Target, an anti-sigma factor antagonist from Pseudonocardiaceae: MTDGNEPPTTRISDSPGSSTVHVELVSNDEGRITLCGEIDHGVAPQLDDALDQLLAEGADRLVVDFQRLSFFDSACISALVRAHARVTERGGTVKLVNVDQYAHRVLQISGLLPLFDIEPET

Starting antibody Fv (chains H: and L:, each numbered sequentially; target residues carry no prefix): VH: QVQLVQSGAEVKKPGSSVKVSCKASGGTFSYIVISWVRQAPGQGLEYLGYILLRSGFTRYNQKFKGRVTITADKSTSTAYMELSSLRSEDTAVYYCARDDPSGSGDNPFDYWGQGTMVTVSS VL: DVVMTQSPLSLPVTLGQPASISCRSSQSLLRKSDIYKFYWFQQRPGQSPRRLIYKISERDSGVPDRFSGSGSGTDFTLKISRVEAEDVGVYYCMQRRFKTKTFGQGTKLEIK

Folding the sequences together gives this model.
């Protein structure tokens, strides 16, 4: 179905060093957020914006894709915690996919491993 | 205490455009969705679309594709709905309503504006 | 688009008697989660709509307990156990399970 609606405010970047958050509604119930590059204080609000969009569209299953993520800090961690709280409060679920050893370590140190259904990279 | 205040009634000629404003005040407005709904005289409610005030993302009812534009001024917490190429069948009361996707996300249309009568006549 | 069909469209009721309004969707609103995207609204004469029921059966703050909602899948019902004069108005069901939110055509409740 072509509806002509505007894309999310988040931008997609393929360039090394470029950082953005991409959002996609995979189905009526499932949304995908792709973290690209370095997600720090300047970029982490895009994750909140992406979640706002998915929740307004009625999604209750969230997949956060780490495949293109190179770095994230406490701002991104805080945004992930907020996303988990907002989605689970609605009775939904959050899954992290393509989580490499670096990201897994950061999540572990931050105490976030128990919160998420984590699928490591292949 | 949350209030949605709309601009005043308008009389328009066929073929022209109308822009209705909706100012949100009172309460907390982080992550606010403003939706637009219309009601032709003696008829039911018809959904037009929404905007996320923070990001500016919009989605429209496909029926109104190309004729409705929803915008926002985040600094004044005001949303705008513009309907172009007006016809007599566009005569209706136009409402804005809030959907708060923060928290549980179970609050669609929990607050409504007072309505703006738009009359399209020669 | 999902079509929401209400019945009856006109509902005259004697004060103090029960009332029941049906809403049927053209597609199942069934979800795996506990959160349902089905709502009831009331519009009193000359007023803006107000939400009465969210998540099929949850009453909004300030809604009297004589209002109750039920249903699942495609069939939903709003009941008023004892109609009062203040209940006069038009009642709308609404779904937002799907991208385009759609309302039923409305049921006008009147006192006989």
């Amino acid at each position: 179905m072509t509806d002509g609606n505007e894309p999310p405010t988040t931008r997609i970047s393929d360039s090394p060093g470029s950082s953005t958050v991409h959002v996609e509604l995979v189905s009526n119930d499932e949304g995908r957020i792709t973290l690209c590059g370095e997600i720090d204080h300047g970029v982490a609000p895009q994750l909140d914006d992406a979640l706002d969009q998915l929740l307004a569209e009625g999604a209750d299953r969230l997949v956060v894709d780490f495949q293109r993520l190179s770095f994230f800090d406490s701002a991104c961690i805080s945004a992930l915690v907020r996303a988990h709280a907002r989605v689970t409060e609605r009775g939904g679920t959050v899954k992290l996919v393509n989580v490499d050893q670096y990201a897994h370590r950061v999540l572990q140190i931050s105490g976030l491993l128990p919160l998420f259904d984590i699928e490591p990279e292949t | 205490q949350v209030q949605l205040v709309q601009s005043g009634a308008e009389v328009k000629k066929p073929g022209s455009s109308v822009k209705v404003s909706c100012k949100a005040s009172g309460g907390t407005f982080s992550y606010i969705v403003i939706s637009w709904v219309r009601q032709a005289p003696g008829q039911g409610l018809e959904y037009l679309g929404y905007i996320l005030l923070r990001s500016g993302f919009t989605r429209y009812n496909q029926k109104f594709k190309g004729r409705v534009t929803i915008t926002a001024d985040k600094s004044t917490s005001t949303a705008y709905m513009e309907l172009s190429s007006l016809r007599s069948e566009d005569t209706a009361v136009y409402y804005c309503a809030r959907d708060d996707p923060s928290g549980s996300g179970d609050n669609p249309f929990d607050y409504w504006g007072q309505g703006t009568m738009v009359t399209v006549s020669s | 688009d999902v079509v929401m069909t209400q019945s009856p469209l006109s509902l005259p009721v004697t004060l103090g008697q029960p009332a029941s309004i049906s809403c049927r969707s053209s597609q199942s609103l069934l979800r795996k989660s506990d959160i349902y995207k089905f709502y009831w609204f009331q519009q009193r004469p000359g007023q803006s709509p107000r939400r009465l029921i969210y998540k099929i059966s949850e009453r909004d703050s300030g809604v009297p307990d004589r209002f109750s909602g039920s249903g699942s899948g495609t069939d939903f019902t709003l009941k008023i156990s004892r109609v009062e004069a203040e209940d006069v108005g038009v009642y709308y069901c609404m779904q937002r399970r799907f991208k385009t939110k759609t309302f039923g055509q409305g049921t006008k409740l009147e006192i006989k």

All structures and binding effects were predicted computationally, not measured.

The first candidate was H:Arg54→Glu in CDR-H2, where the arginine formed salt bridges with Asp49 and Asp52 and a hydrogen bond to the Asp48 backbone. It was a far poorer predicted binder than the starting design, which remained the current lead. The complex could not be modelled reliably, probably because a carboxylate now faced an acidic stretch of helix.

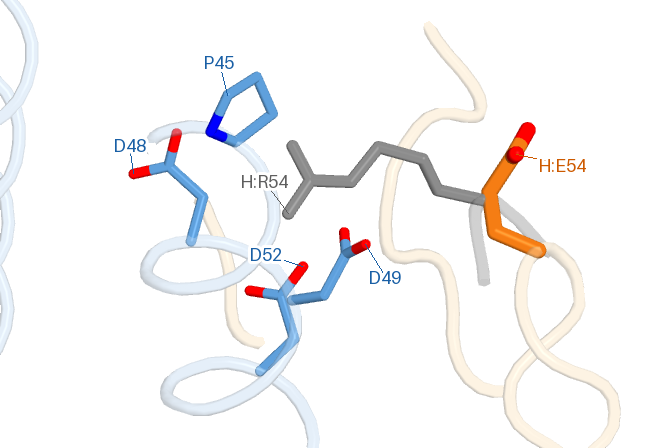
H:Arg54→Glu near Asp48, Asp49 and Asp52, with the old side chain gray, the new one orange and target residues blue. Dashes in these pictures mark polar contacts in a single prediction; the text follows the consensus of the predictions, so the two can differ.

Next came H:Tyr31→His/H:Gly56→Lys/H:Thr58→Gln/H:Ser104→Arg. The CDR-H1 tyrosine rested against Asp52, the CDR-H3 serine grazed Glu89 and Arg90, and the CDR-H2 pair made no lasting contact. The set was predicted to be neutral and was dropped. H:His31 hydrogen-bonded to Asp52 and H:Arg104 lay against Glu89, but H:Arg54 lost Asp48, so small gains and losses may have cancelled.

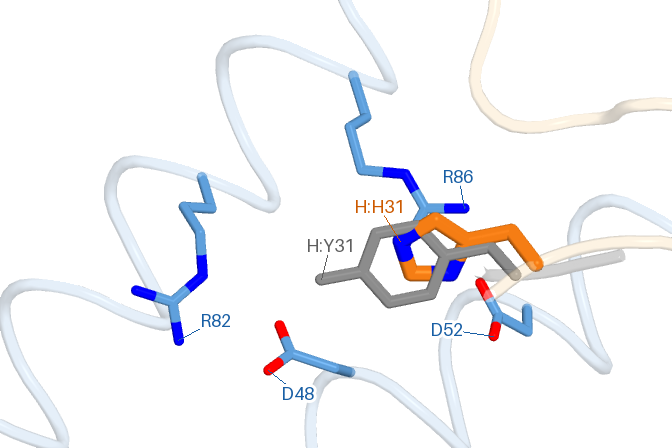
H:Tyr31→His with Asp48, Asp52, Arg82 and Arg86.

H:Ser55→Val/H:Phe57→His/L:Lys37→Ser/L:Arg97→Lys replaced residues that, respectively, touched Asp49, leaned on Gln53, sat near Arg90 and paired with Asp29. The modelled interaction became much weaker, and the current lead stayed. With no dependable binding geometry, the loss could not be traced to any one substitution.

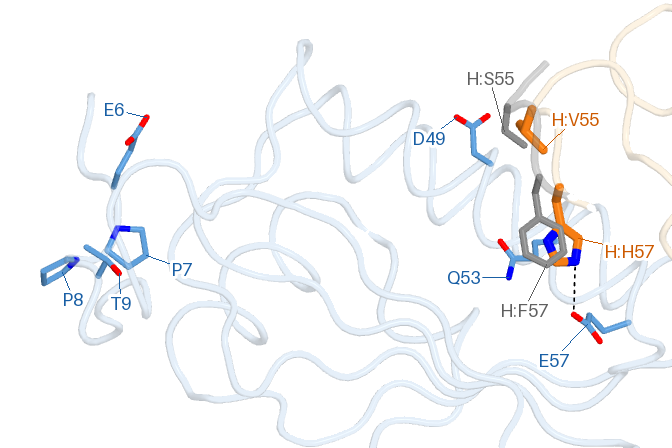
H:Ser55→Val/H:Phe57→His with Asp49, Gln53, Glu57 and the Glu6 to Thr9 segment.

H:Tyr50→Glu changed a CDR-H2 residue that covered Ala56 and hydrogen-bonded to Glu57. This candidate was predicted to bind far more weakly and was discarded. Its placement on the target was uncertain, but losing the ring and putting a negative charge beside Glu57 were plausible causes.

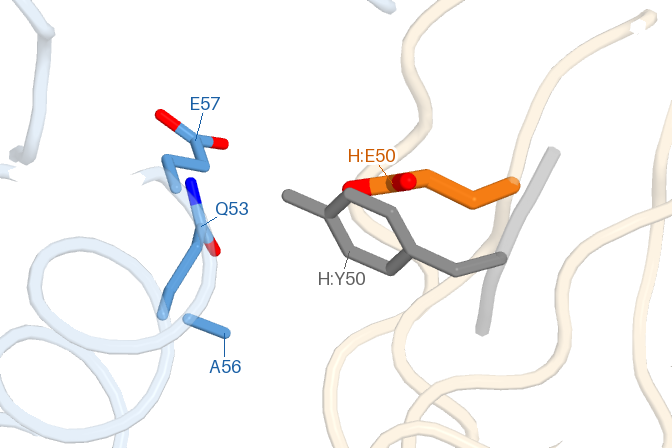
H:Tyr50→Glu with Gln53, Ala56 and Glu57.

In CDR-H3, H:Pro101→Leu replaced a proline whose backbone hydrogen-bonded to Arg86. The result was a far better predicted binder and became the current lead. The leucine nestled against Asp52, Leu55 and Ala56, while its backbone and that of H:Gly105 bonded to Arg90. The longer aliphatic side chain probably covered a partly nonpolar helical surface that proline could not reach.

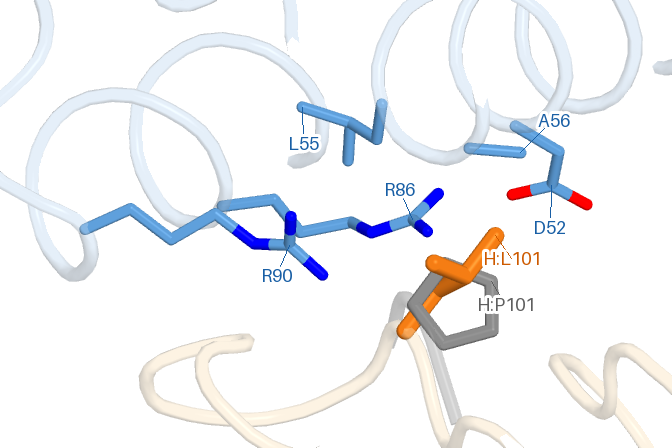
H:Pro101→Leu with Asp52, Leu55, Ala56, Arg86 and Arg90.

L:Arg31→Tyr altered a CDR-L1 arginine that formed salt bridges with Asp29 and Asp60. Predicted binding hardly moved, and the substitution was not kept. The tyrosine lay against the same aspartates and hydrogen-bonded to Asp60, which lost its bond to L:Ser33. Packing and neutral polar contact apparently could stand in for the charge.

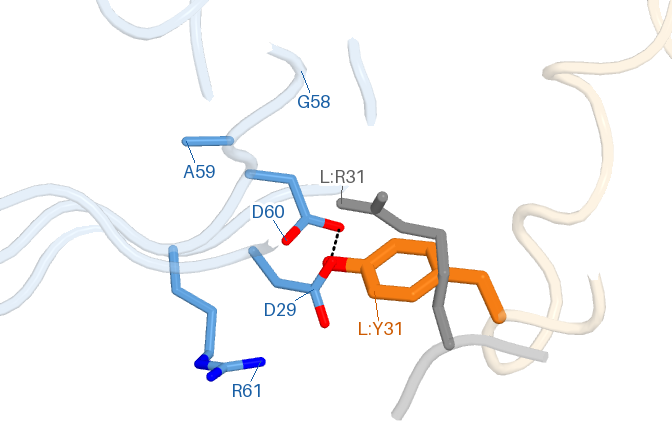
L:Arg31→Tyr with Asp29, Asp60 and Arg61.

H:Ser104→Glu/L:Arg31→Asn changed that arginine again, along with the serine now resting on Glu89. The pair was predicted to be neutral and was set aside. L:Asn31 touched Asp29 and hydrogen-bonded to Asp60, again suggesting that the charge was dispensable. H:Glu104 stayed against Glu89 despite their like charges.

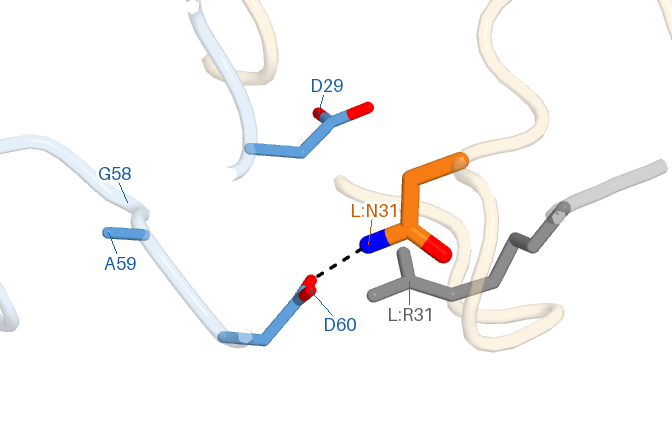
L:Arg31→Asn with Asp29, Gly58, Ala59 and Asp60.

H:Ser30→Arg replaced a CDR-H1 serine that only brushed Asp52. The modelled interaction was about as strong as before, so the current lead stood. The arginine found no stable partner, suggesting that a positive charge near the acidic helix offered little unless positioned to pair.

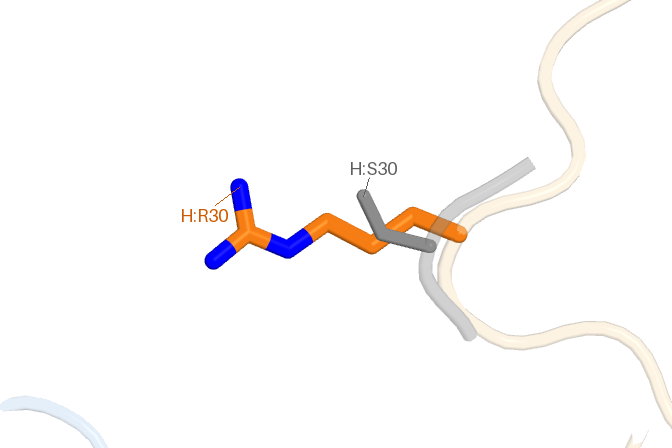
H:Ser30→Arg, with no target residue close enough to draw.

H:Ser104→Pro/L:Phe98→His involved the serine on Glu89 and a CDR-L3 phenylalanine in marginal contact with Asn28. This candidate was predicted to bind more tightly and took over as the current lead. L:His98 hydrogen-bonded to Asn28, and H:Pro104 kept the Glu89 contact. The new bond or a stiffer CDR-H3 could have helped, but the substitutions were not tried separately.

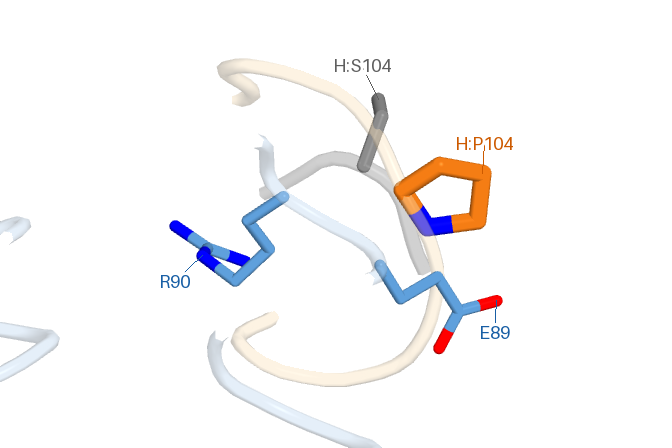
H:Ser104→Pro with Glu89 and Arg90, the old binder superimposed on the new pose.

In H:Tyr31→Phe/H:Arg59→Tyr/H:Gly105→Ala/L:Arg97→Ser, the outgoing tyrosine lay on Arg86 and the glycine skimmed Arg90, while H:Arg59 and L:Arg97 formed salt bridges with Glu57 and Asp29, respectively. It was an equivalent predicted binder and was not adopted. H:Phe31 stayed on Arg86, but those salt bridges vanished, as did the L:His98 bond. New links from H:Asp106 to Arg90, and from CDR-L1 to Asn28 and Asp29, may have compensated.

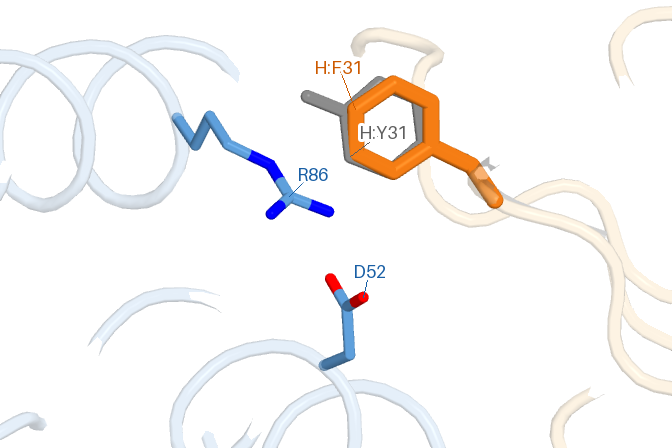
H:Tyr31→Phe with Asp52 and Arg86.

H:Ser30→Gly/H:Arg59→Ile changed the serine at the edge of Asp52 and the CDR-H2 arginine paired with Glu57. The combination was predicted to be deleterious and was rejected. H:Gly30 made no lasting contact, and H:Ile59 touched Glu57 without a salt bridge. The previous candidate had tolerated losing that bridge, so the cost here may have come from a lack of compensating contacts, a nonpolar group against the carboxylate, or the flexible glycine.

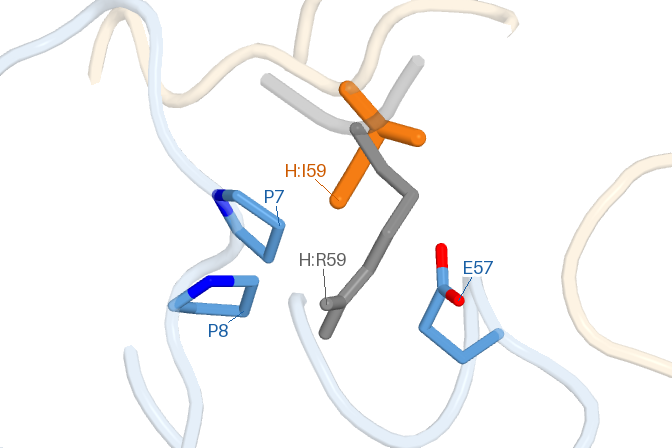
H:Arg59→Ile with Pro7, Pro8 and Glu57.

L:His98→Tyr exchanged the histidine that hydrogen-bonded to Asn28. Predicted binding was essentially unchanged, and the histidine was retained. The tyrosine only grazed Asn28, which suggested that this bond alone did not explain the earlier gain.

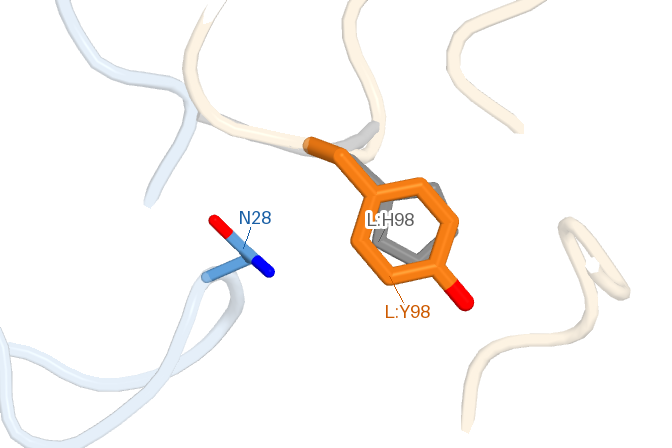
L:His98→Tyr with Asn28.

H:Arg54→Lys/H:Ser55→Thr/L:Lys37→Glu/L:Lys101→Glu replaced the arginine spanning Asp48, Asp49 and Asp52, the serine on Asp49, and lysines that touched Gly58 and, faintly, Ala56. The modelled interaction weakened sharply, leaving the current lead in place. The antibody shifted, H:Lys54 paired only with Asp49, H:Thr55 stayed on that residue, and neither glutamate engaged the target. Losing the guanidinium's reach and adding negative charge against a largely acidic site were both plausible reasons.

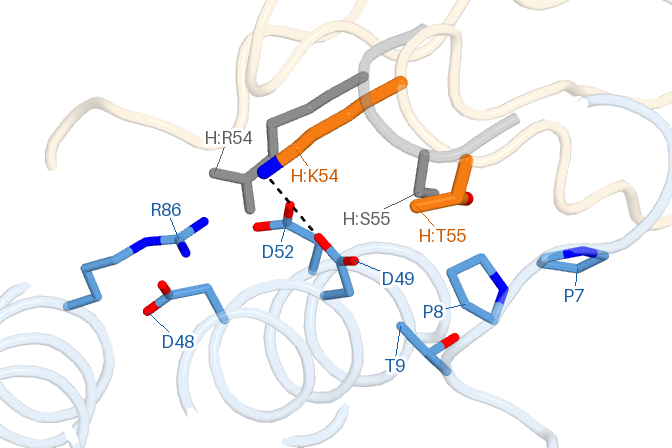
H:Arg54→Lys/H:Ser55→Thr with Asp48, Asp49, Asp52 and Arg86.

H:Asp99→Glu/L:Arg31→Ser/L:Phe38→Leu/L:Arg97→Tyr followed. The aspartate and phenylalanine had no persistent target contact, whereas both arginines paired with Asp29, and L:Arg31 also with Asp60. The set was predicted to be beneficial and became the current lead. H:Glu99 in CDR-H3 formed a salt bridge with Arg90, presumably through its extra methylene's reach. L:Tyr97 lay across Asn28 and Asp29, L:Ser31 touched Asp29, and L:Leu38 stayed off the target. Nearby, L:Lys37 paired with Asp60 and the L:Lys32 backbone bonded to Asp29. No single substitution could be credited.

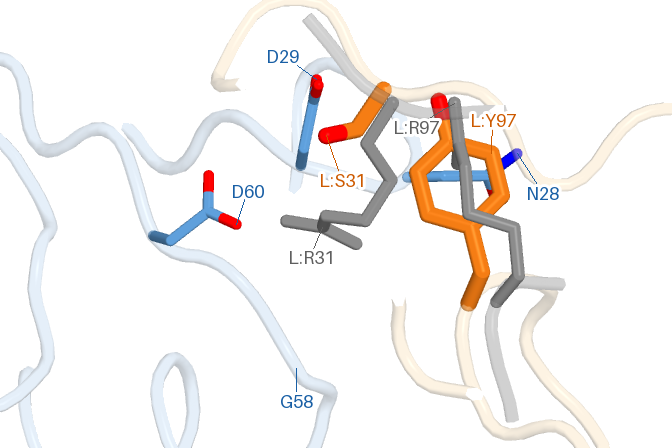
L:Arg31→Ser/L:Arg97→Tyr with Asn28, Asp29, Gly58 and Asp60.

H:Gly103→Ser/L:Ile35→Asn changed a CDR-H3 glycine that skimmed Glu89 and Arg90 and a CDR-L1 isoleucine seated on Asp60 and Gly91. It was neither a better nor a poorer predicted binder and was left behind. L:Asn35 hydrogen-bonded to Asp60, apparently an even trade for the lost packing, while H:Ser103 scarcely reached Arg90.

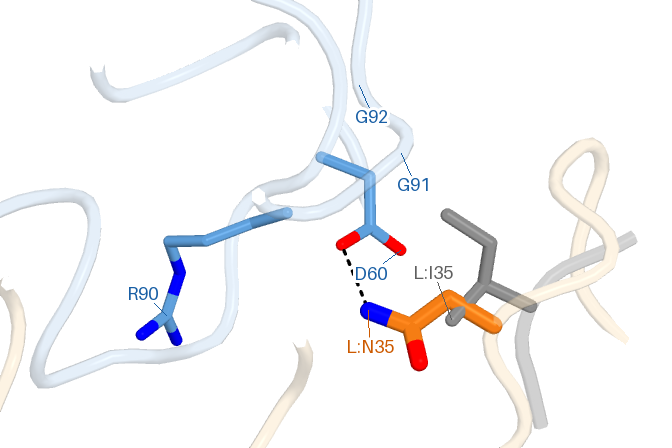
L:Ile35→Asn with Asp60, Arg90, Gly91 and Gly92.

H:Gly103→Ser/H:Gly105→Glu/L:Ile35→Asn/L:Tyr97→Leu repeated that pair, also replacing the glycine whose backbone bonded to Arg90 and the tyrosine on Asn28 and Asp29. The predicted effect was neutral, and the current lead held. The backbone bond to Arg90 passed from H:Gly105 to H:Ser103, L:Asn35 again bonded to Asp60, and L:Leu97 kept only Asn28. The loops seemed able to redistribute these contacts at little cost.

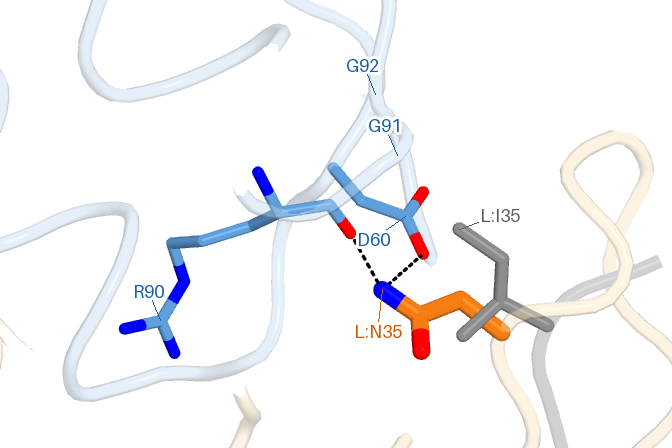
L:Ile35→Asn in this combination, with Asp60, Arg90, Gly91 and Gly92.

The best design overall carried H:Asp99→Glu/H:Pro101→Leu/H:Ser104→Pro/L:Arg31→Ser/L:Phe38→Leu/L:Arg97→Tyr/L:Phe98→His. It had a confidently modelled interface and was predicted to bind far more tightly than the starting design.

Its sequence: VH: QVQLVQSGAEVKKPGSSVKVSCKASGGTFSYIVISWVRQAPGQGLEYLGYILLRSGFTRYNQKFKGRVTITADKSTSTAYMELSSLRSEDTAVYYCAREDLSGPGDNPFDYWGQGTMVTVSS VL: DVVMTQSPLSLPVTLGQPASISCRSSQSLLSKSDIYKLYWFQQRPGQSPRRLIYKISERDSGVPDRFSGSGSGTDFTLKISRVEAEDVGVYYCMQRYHKTKTFGQGTKLEIK

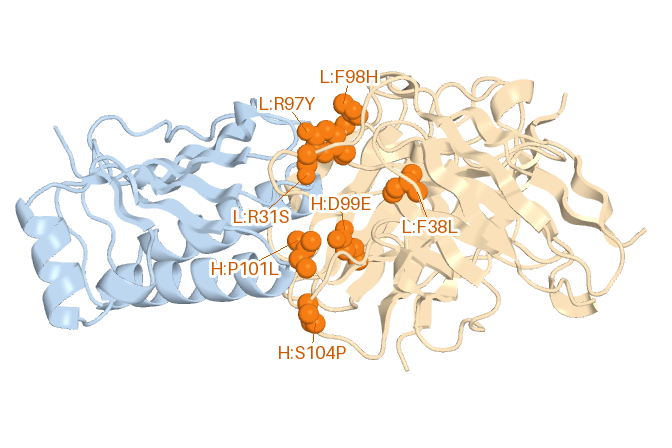
The final complex, with the target pale blue, the binder pale orange and side chains that differ from the start as orange spheres.

The predictions favored a binder centred on the target's Asp48 to Glu57 helix, with arginine at H:54 for Asp49 and Asp52, tyrosine at H:50 for Ala56 and Glu57, and leucine at H:101 over Leu55 and Ala56. That leucine was the only gain isolated to one substitution. Evidence from combinations also supported glutamate at H:99 to reach Arg90, proline at H:104 beside Glu89, and keeping H:Phe57 on Gln53 and H:Arg59 on Glu57, although the last was replaceable in one context.

Around Asn28, Asp29 and Asp60, the predictions allowed varied uncharged side chains at L:31, L:35, L:97 and L:98. They disfavored acidic residues at H:50 and H:54 most clearly. Both combinations that changed H:Ser55 and L:Lys37 were also far poorer predicted binders, which argued for preserving those residues until each had been examined alone.